Engineer: The target is ribonuclease VapC from the Terrabacteria group: MRTPRRARTDGAEQALLDTSVVIDLAEIDRSLVPEGSAISAITLAELAIGPHAAVNAAERSRRQDTLQRAESAFVALPVDVAVARAYARLYVALPQPAPKPRGRRGFDLLIAATALAADLPLYTRNPRDFAGFEGLIEIVTV

The starting binder is a nanobody, numbered sequentially along its chain: QVQLQESGGGLVQPGGSLRLSCAASGTIFSLYIFGWYRQAPGKERELVASIRASGRTKYAESVEGRFTISRDNVKNTLYLQMNSLKPEDTAMYYCRDYKHKSWGQGTQVTVSS

Predicted complex (target, then binder):
Amino acid sequence: MRTPRRARTDGAEQALLDTSVVIDLAEIDRSLVPEGSAISAITLAELAIGPHAAVNAAERSRRQDTLQRAESAFVALPVDVAVARAYARLYVALPQPAPKPRGRRGFDLLIAATALAADLPLYTRNPRDFAGFEGLIEIVTV
Amino acid sequence: QVQLQESGGGLVQPGGSLRLSCAASGTIFSLYIFGWYRQAPGKERELVASIRASGRTKYAESVEGRFTISRDNVKNTLYLQMNSLKPEDTAMYYCRDYKHKSWGQGTQVTVSS
């Protein structure tokens, strides 16, 4: 008997994971994260700094493990022209006048722009970092 | 001011079909994510389906394979084709504009047991 298994959206549902999700991946219920998820090249850059910023050898080893697992598990999407144009679309969607993005805010906007350009939902531990973009990208809190 | 007007609900026998429509104005329909939600008596409003500007769709597991969401960016209208209806699909169905977090007034779907 086939109880209708809830239809999976395997080919239709992929995600872009922000850095917070990648770091906390072992603590997250994996049924909440689509198979075949991607990350931004910005997330990869943030993870790549991690081992170099570690305060001791044990933390350096853990951060190196996180980086290696992320590189093997996820495709890193580039910051290309499509992402650059999506960045502007997200910026102008905020209530104006909006401050020009700087530092971490700029990185968050580039990660969101990667999701918009790739037409993917953005998975995050910190949805407030992406407030204002809900109509252009789907924000999923995990 | 966003206006969302749902229509197409009604009474139908189990196994039947309905097509819901949502006419949108006061928003840039072609740009934003839209969705259908439903609320049965005594329950919380739940996502049924959503559709992005690209046309990419997402469905609640309970309706996958039976319901189809679509959008007409020329008519600024969101649709939900509901096939193989079951009594548990009985609910008030709402259209949602995700950008403005706006709801319509709803259209009642009743599937007689």
């Amino acid at each position: 008997m086939r109880t209708p298994r809830r239809a999976r959206t395997d080919g239709a549902e992929q995600a872009l994971l922000d850095t917070s999700v990648v770091i906390d991946l072992a603590e997250i219920d994996r049924s909440l994260v689509p198979e075949g998820s991607a990350i931004s090249a910005i997330t990869l850059a943030e993870l790549a700094i991690g081992p170099h910023a570690a305060v001791n050898a044990a933390e350096r080893s853990r951060r190196q493990d996180t980086l290696q697992r992320a590189e093997s598990a996820f495709v890193a999407l580039p910051v290309d022209v499509a992402v650059a144009r999506a960045y502007a679309r997200l910026y102008v969607a905020l209530p104006q006048p909006a401050p020009k993005p700087r530092g971490r805010r700029g990185f968050d906007l580039l990660i969101a722009a990667t999701a918009l350009a790739a037409d993917l939902p953005l998975y995050t531990r910190n949805p407030r970092d992406f407030a204002g973009f809900e109509g252009l990208i789907e924000i999923v809190t995990v | 001011q966003v206006q969302l007007q749902e229509s197409g609900g009604g009474l139908v026998q189990p196994g039947g079909s309905l097509r819901l429509s949502c006419a949108a104005s006061g928003t840039i329909f072609s740009l934003y994510i839209f969705g259908w939600y439903r609320q049965a008596p005594g329950k919380e409003r739940e996502l049924v389906a959503s559709i992005r500007a690209s046309g990419r769709t997402k469905y609640a597991e309970s309706v996958e394979g039976r319901f189809t969401i679509s959008r007409d960016n020329v008519k600024n209208t969101l649709y939900l084709q509901m096939n193989s209806l079951k009594p548990e699909d009985t609910a008030m169905y709402y259209c949602r504009d995700y950008k403005h977090k706006s709801w319509g007034q709803g259209t009642q779907v009743t599937v007689s047991s």

Analyst: All structures and binding effects here are computed predictions, and none is a measurement.

Engineer: The first variant is R52H/S54K/R56M, in the binder's CDR2. All the original residues hydrogen-bond to target D119, and R52 also forms a salt bridge with it. How does it bind compared with the starting design, our template?

Analyst: It is predicted to bind more weakly, with no reliable docked arrangement. Losing the arginines around an acidic residue is a plausible cause, though no single substitution can be blamed. The template stays.

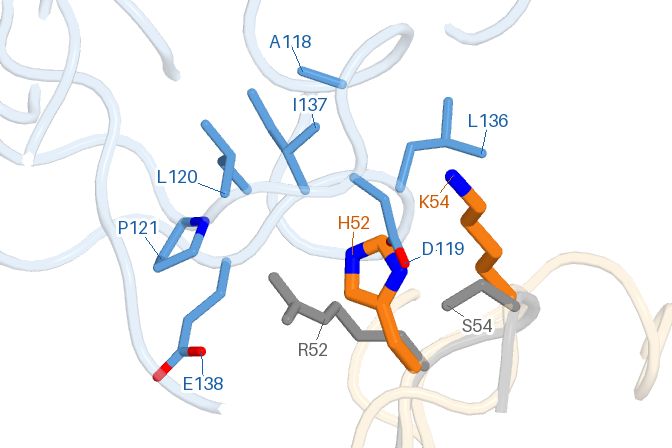
R52H and S54K overlaid on the template's pose near target D119 and E138, with old side chains gray, new ones orange and target residues blue. Here and below, any dashes link polar atoms that lie close in one sampled model; the text follows the consensus of the predictions, so the two can differ.

Engineer: Binder I33, in CDR1, makes a backbone-to-backbone hydrogen bond with target G135 and rests against G135, I137 and E138. How does I33T affect the thermodynamic favourability of binding?

Analyst: Predicted favourability goes down, and the model finds no convincing placement. Threonine is smaller and more polar, so it probably covers this target loop less well. We keep isoleucine.

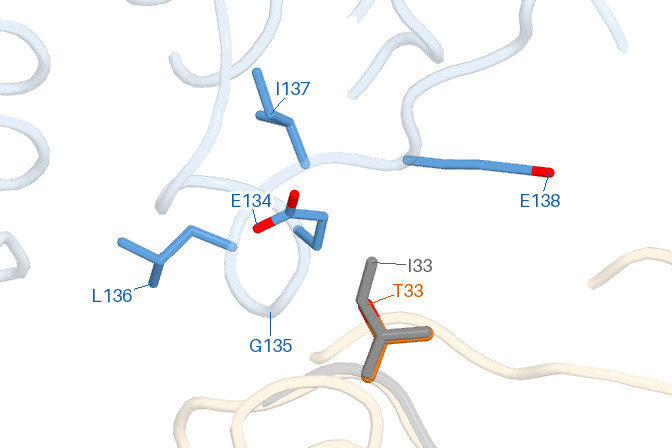
I33T overlaid on the template's pose beside target residues E134 to E138.

Engineer: Binder K58, in CDR2, forms a salt bridge with target E138. Is complex formation favoured or disfavoured by K58R?

Analyst: Favoured, according to the prediction. Arginine keeps the salt bridge and also packs against E138. Binder S50 gains a hydrogen bond to that glutamate, while binder R52 loses its packing and backbone hydrogen bond with target D119. Arginine's broad, flat charged group may engage the carboxylate more fully than lysine's tip. K58R joins the template.

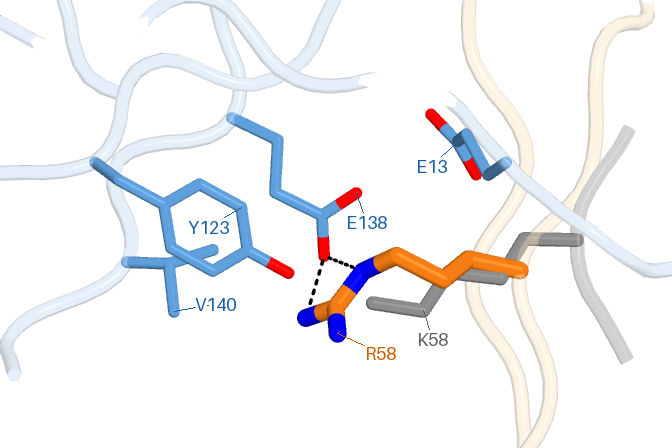
K58R with target E13, Y123, E138 and V140.

Engineer: Next is R56K/Y98H/K99H. Binder R56 now just rests against target D119. In CDR3, Y98 grazes target E134, G135 and E138, while K99 hydrogen-bonds to the backbone of A93 and lies against G135. Would this variant bind weaker than the template, or stronger?

Analyst: Stronger, the model suggests. The binder shifts, and K56 adds a salt bridge and a backbone hydrogen bond with D119. H98 only brushes E134 and G135, and H99 packs against A93, in a target helix. Binder R52 regains its bond to the D119 backbone, while binder K101 loses its packing against target E134. Better pairing with D119 may explain the gain, but the substitutions are not separated. All three carry forward.

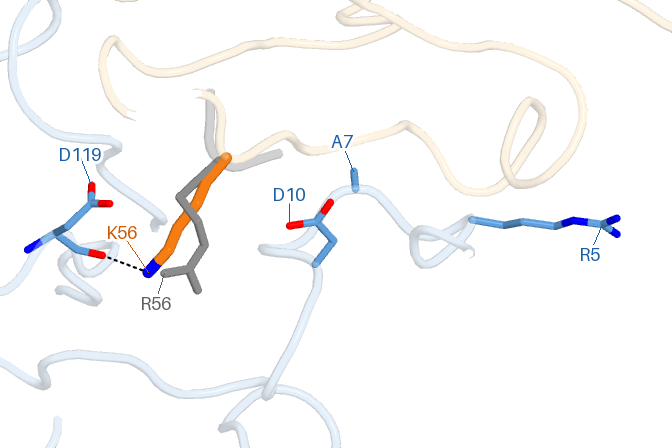
R56K with target R5, A7, D10 and D119.

Engineer: Binder R58 lies against target E138 and pairs with its charge. How does the R58M variant bind relative to the template?

Analyst: Far more weakly in the prediction, and its position on the target becomes uncertain. Methionine is long and flexible but uncharged, which suggests that packing alone cannot replace the salt bridge. Arginine stays.

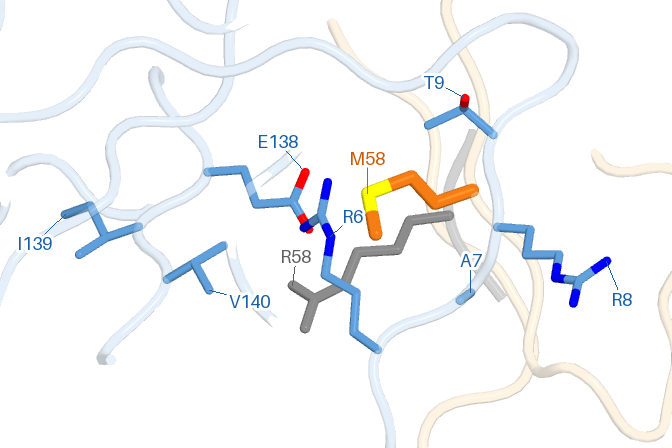
R58M with target residues R6 to T9 and E138 to V140.

Engineer: What does R58Q, replacing that same partner of E138, do to the favourability of binding?

Analyst: Computed favourability drops sharply. Glutamine hydrogen-bonds to E138, but the salt bridge is gone, as is binder S50's bond to that residue. Taken with methionine, this points to a need for positive charge at 58, so R58 remains.

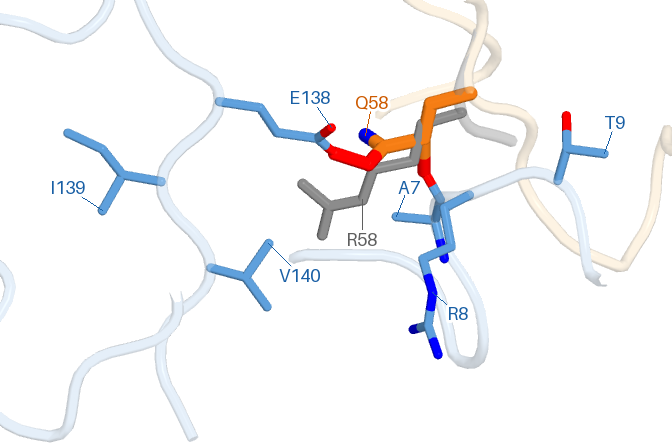
R58Q with target residues A7 to T9 and E138 to V140.

Engineer: Binder I28, in CDR1, has no persistent contact with the target. Does I28D favour or disfavour complex formation?

Analyst: It is predicted to favour it. Aspartate has no lasting contact either, so the interface does not explain the gain. An effect on the loop's shape or the binder's overall charge is possible, but speculative. I28D enters the template.

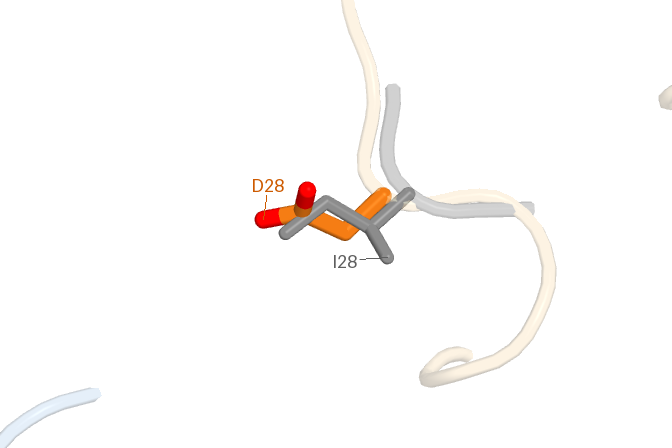
I28D, with no target residue near enough to be drawn.

Engineer: Binder Y32, also in CDR1, sits against target L136. Would Y32A bind weaker or stronger?

Analyst: Much weaker, by the prediction. Alanine merely grazes G135, and the binder moves. Its I33 loses the backbone hydrogen bond to G135 and the packing against E138, while its H99 trades target A93 for G135. The ring's contact with leucine probably helps hold the neighbouring backbone in place. Tyrosine stays.

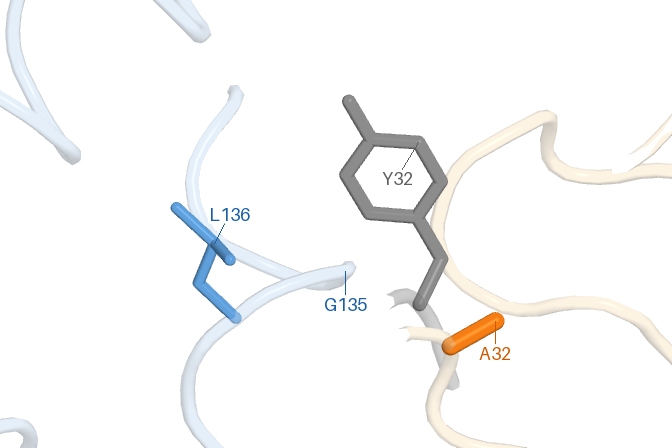
Y32A with target G135 and L136.

Engineer: Now S50T/R58Y/H98L. Binder S50 hydrogen-bonds to target E138, R58 forms its salt bridge there, and H98 lightly touches target E134 and G135. How does this variant compare with the template?

Analyst: It is expected to bind far more weakly, and no dependable pose emerges. That fits the earlier losses on removing the charge at 58, although S50T and H98L could also contribute. None is kept.

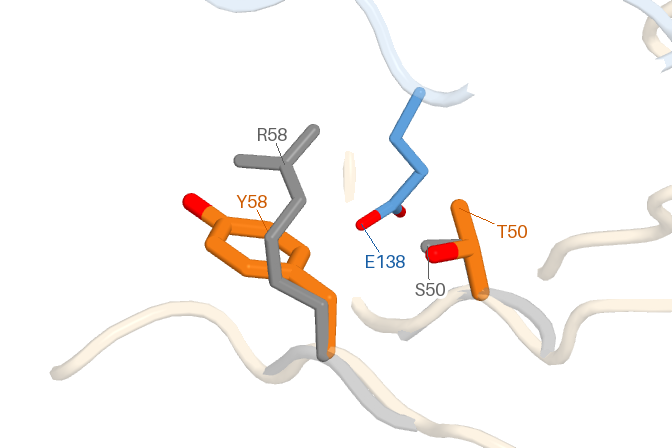
R58Y and S50T overlaid on the template's pose beside target E138.

Engineer: In the current template, binder R52 forms salt bridges with target E13, D119 and E138, hydrogen-bonds to the D119 backbone and packs against E138. How is the favourability of binding affected by R52I?

Analyst: It falls steeply in the model, which cannot place the binder with confidence. Isoleucine is short, branched and nonpolar, so it would leave this cluster of carboxylates without a central positive partner. R52 is retained.

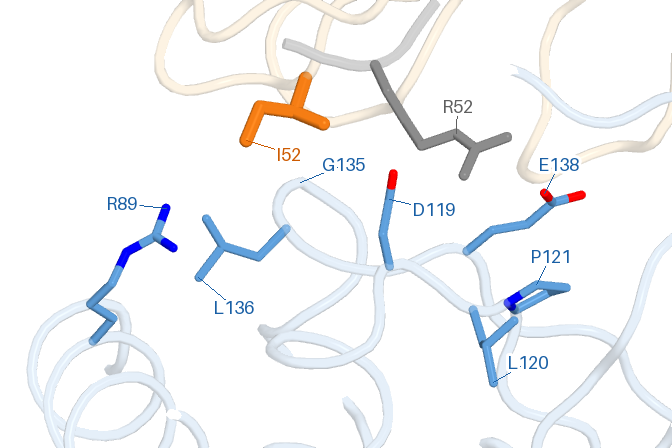
R52I with nearby target residues including D119, P121, L136 and E138.

Engineer: Binder K101, in CDR3, only skims target E134. Is complex formation favoured or disfavoured by K101Y?

Analyst: Strongly disfavoured in the prediction, with no well-defined complex. So slight a contact does not account for so large a loss. Lysine may offer longer-range attraction to the acidic surface, or tyrosine may disturb the loop. The template keeps K101.

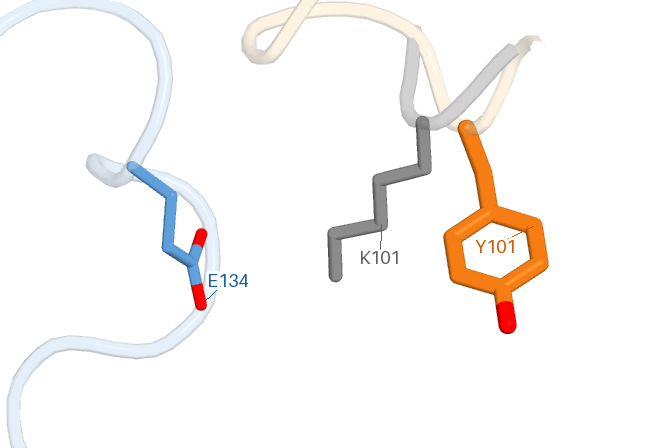
K101Y overlaid on the template's pose near target E134.

Engineer: Binder K56 now forms salt bridges with target E13 and D119, and also packs against D119 and hydrogen-bonds to its backbone. Would K56Y bind weaker than the template, or stronger?

Analyst: Much weaker, the calculation indicates. Tyrosine lies against E13 and hydrogen-bonds to it, and binder R58 gains a salt bridge to E13, but position 56 no longer engages D119. The new contacts apparently cannot make up for losing a positive charge at that aspartate. Lysine stays.

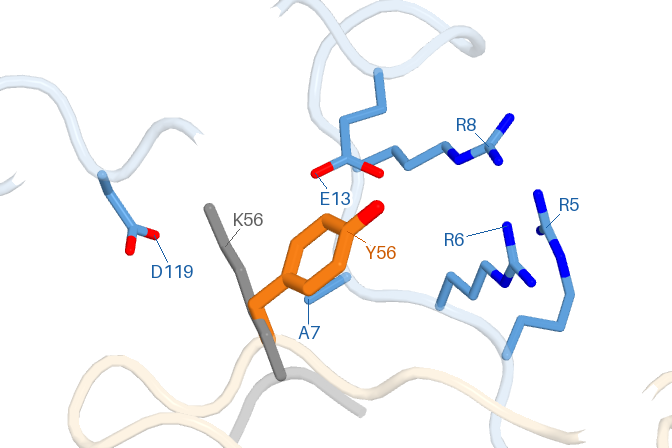
K56Y with target residues R5 to R8, E13 and D119.

Engineer: Consider Y32S/I33D/R52Y. Binder Y32 touches target L136, I33 lies along G135 to E138 with its backbone bond to G135, and R52 pairs with E13, D119 and E138. How does this variant bind?

Analyst: Far more weakly than the template, as modelled, and without a trustworthy pose. It removes nonpolar packing, introduces a negative charge near E138 and takes away the arginine. Any of these could hurt, and their shares are unknown. The template is unchanged.

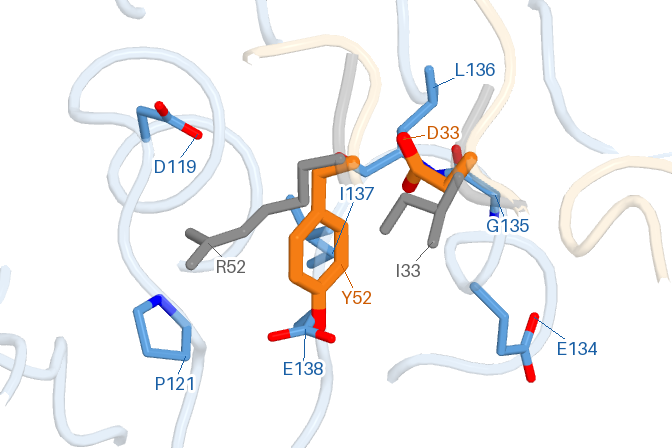
I33D and R52Y overlaid on the template's pose near target D119, P121 and E134 to E138.

Engineer: What happens to the favourability of binding with Y32T alone, replacing the binder ring that rests on target L136?

Analyst: The predicted favourability goes down a long way, and the docking is unresolved. Threonine has a hydroxyl but lacks tyrosine's reach and broad surface. As with alanine, a small side chain seems unable to cover the leucine. We keep Y32.

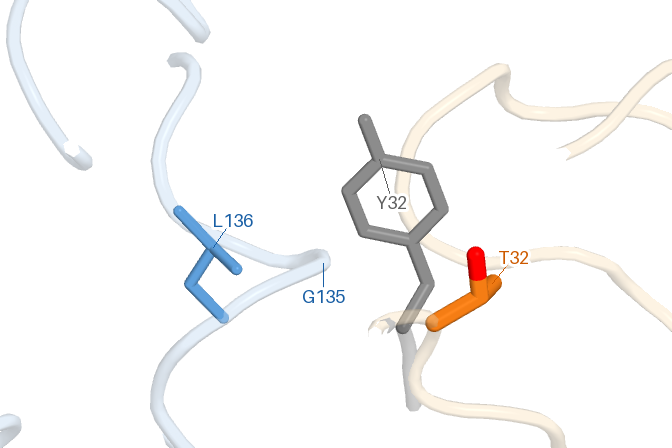
Y32T overlaid on the template's pose beside target G135 and L136.

Engineer: R52K replaces the binder arginine linking target E13, D119 and E138 with another positive residue. Is complex formation favoured or disfavoured?

Analyst: Heavily disfavoured, the model says. Lysine keeps only the salt bridge to D119, the binder repositions, and its K56 loses the salt bridge to E13. Charge alone appears insufficient here: arginine's branched tip can donate hydrogen bonds across a wider span than lysine's amine. R52 stays.

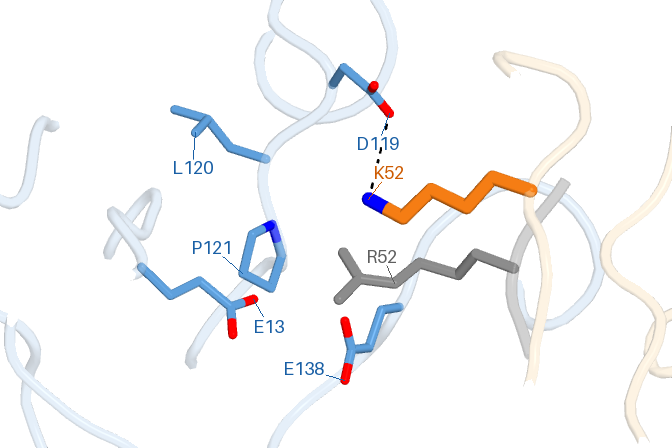
R52K with target E13, D119, L120, P121 and E138.

Engineer: In L31K/Y32F/S50G, binder L31 starts out brushing target G135 and L136, Y32 rests on L136, and S50 hydrogen-bonds to E138. Would this variant bind weaker or stronger?

Analyst: Much weaker, going by the prediction. The pose changes, with K31 still only brushing G135 and L136, F32 packing against both, and G50 making no stable contact. Losing the serine's bond to E138 may matter, but so may the new charge at 31 or the missing tyrosine hydroxyl. None of these substitutions carries forward.

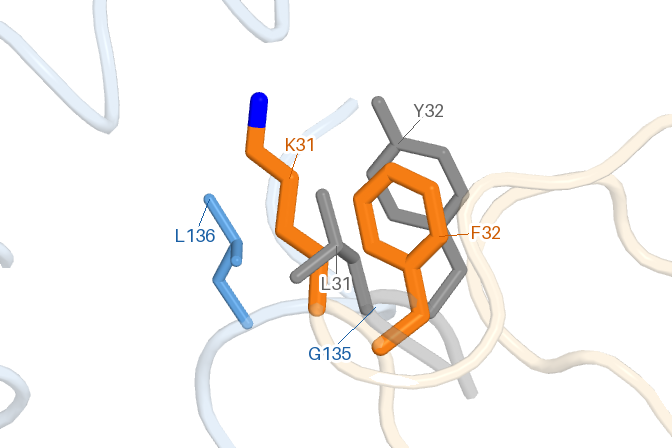
Y32F and L31K with target G135 and L136.

Engineer: Which design comes out best overall?

Analyst: The one carrying I28D/R56K/K58R/Y98H/K99H. It is predicted to bind far better than the starting nanobody, with a confidently modelled interface.

Its sequence is: QVQLQESGGGLVQPGGSLRLSCAASGTDFSLYIFGWYRQAPGKERELVASIRASGKTRYAESVEGRFTISRDNVKNTLYLQMNSLKPEDTAMYYCRDHHHKSWGQGTQVTVSS

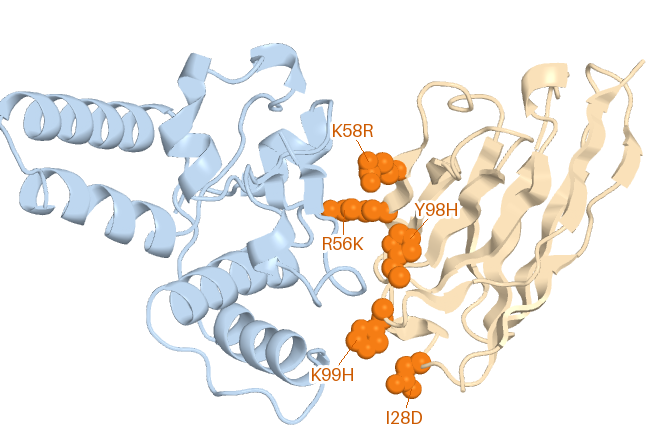
The whole final complex, with the target pale blue, the binder pale orange and side chains that differ from the start as orange spheres.

Engineer: What does this target want from a binder?

Analyst: The predictions favour a positively charged CDR2 facing the target's acidic E13, D119 and E138. That means arginine specifically at binder position 52, a positive residue at 56, lysine in the best design, and arginine ahead of lysine at 58. Binder S50 and S54 add hydrogen bonds to E138 and D119 respectively, though neither is varied alone.

They also favour bulky CDR1 side chains against the target loop from G135 to E138: tyrosine at 32 covering L136, and isoleucine at 33, whose backbone bonds to G135. Binder H99 rests against target A93, but its individual value is unknown. Aspartate at 28 and lysine at 101 are preferred for reasons the contacts leave unclear.

The changes they argue against are uncharged residues at 52, 56 or 58, lysine at 52, small residues at 32, a smaller polar residue at 33, and tyrosine at 101.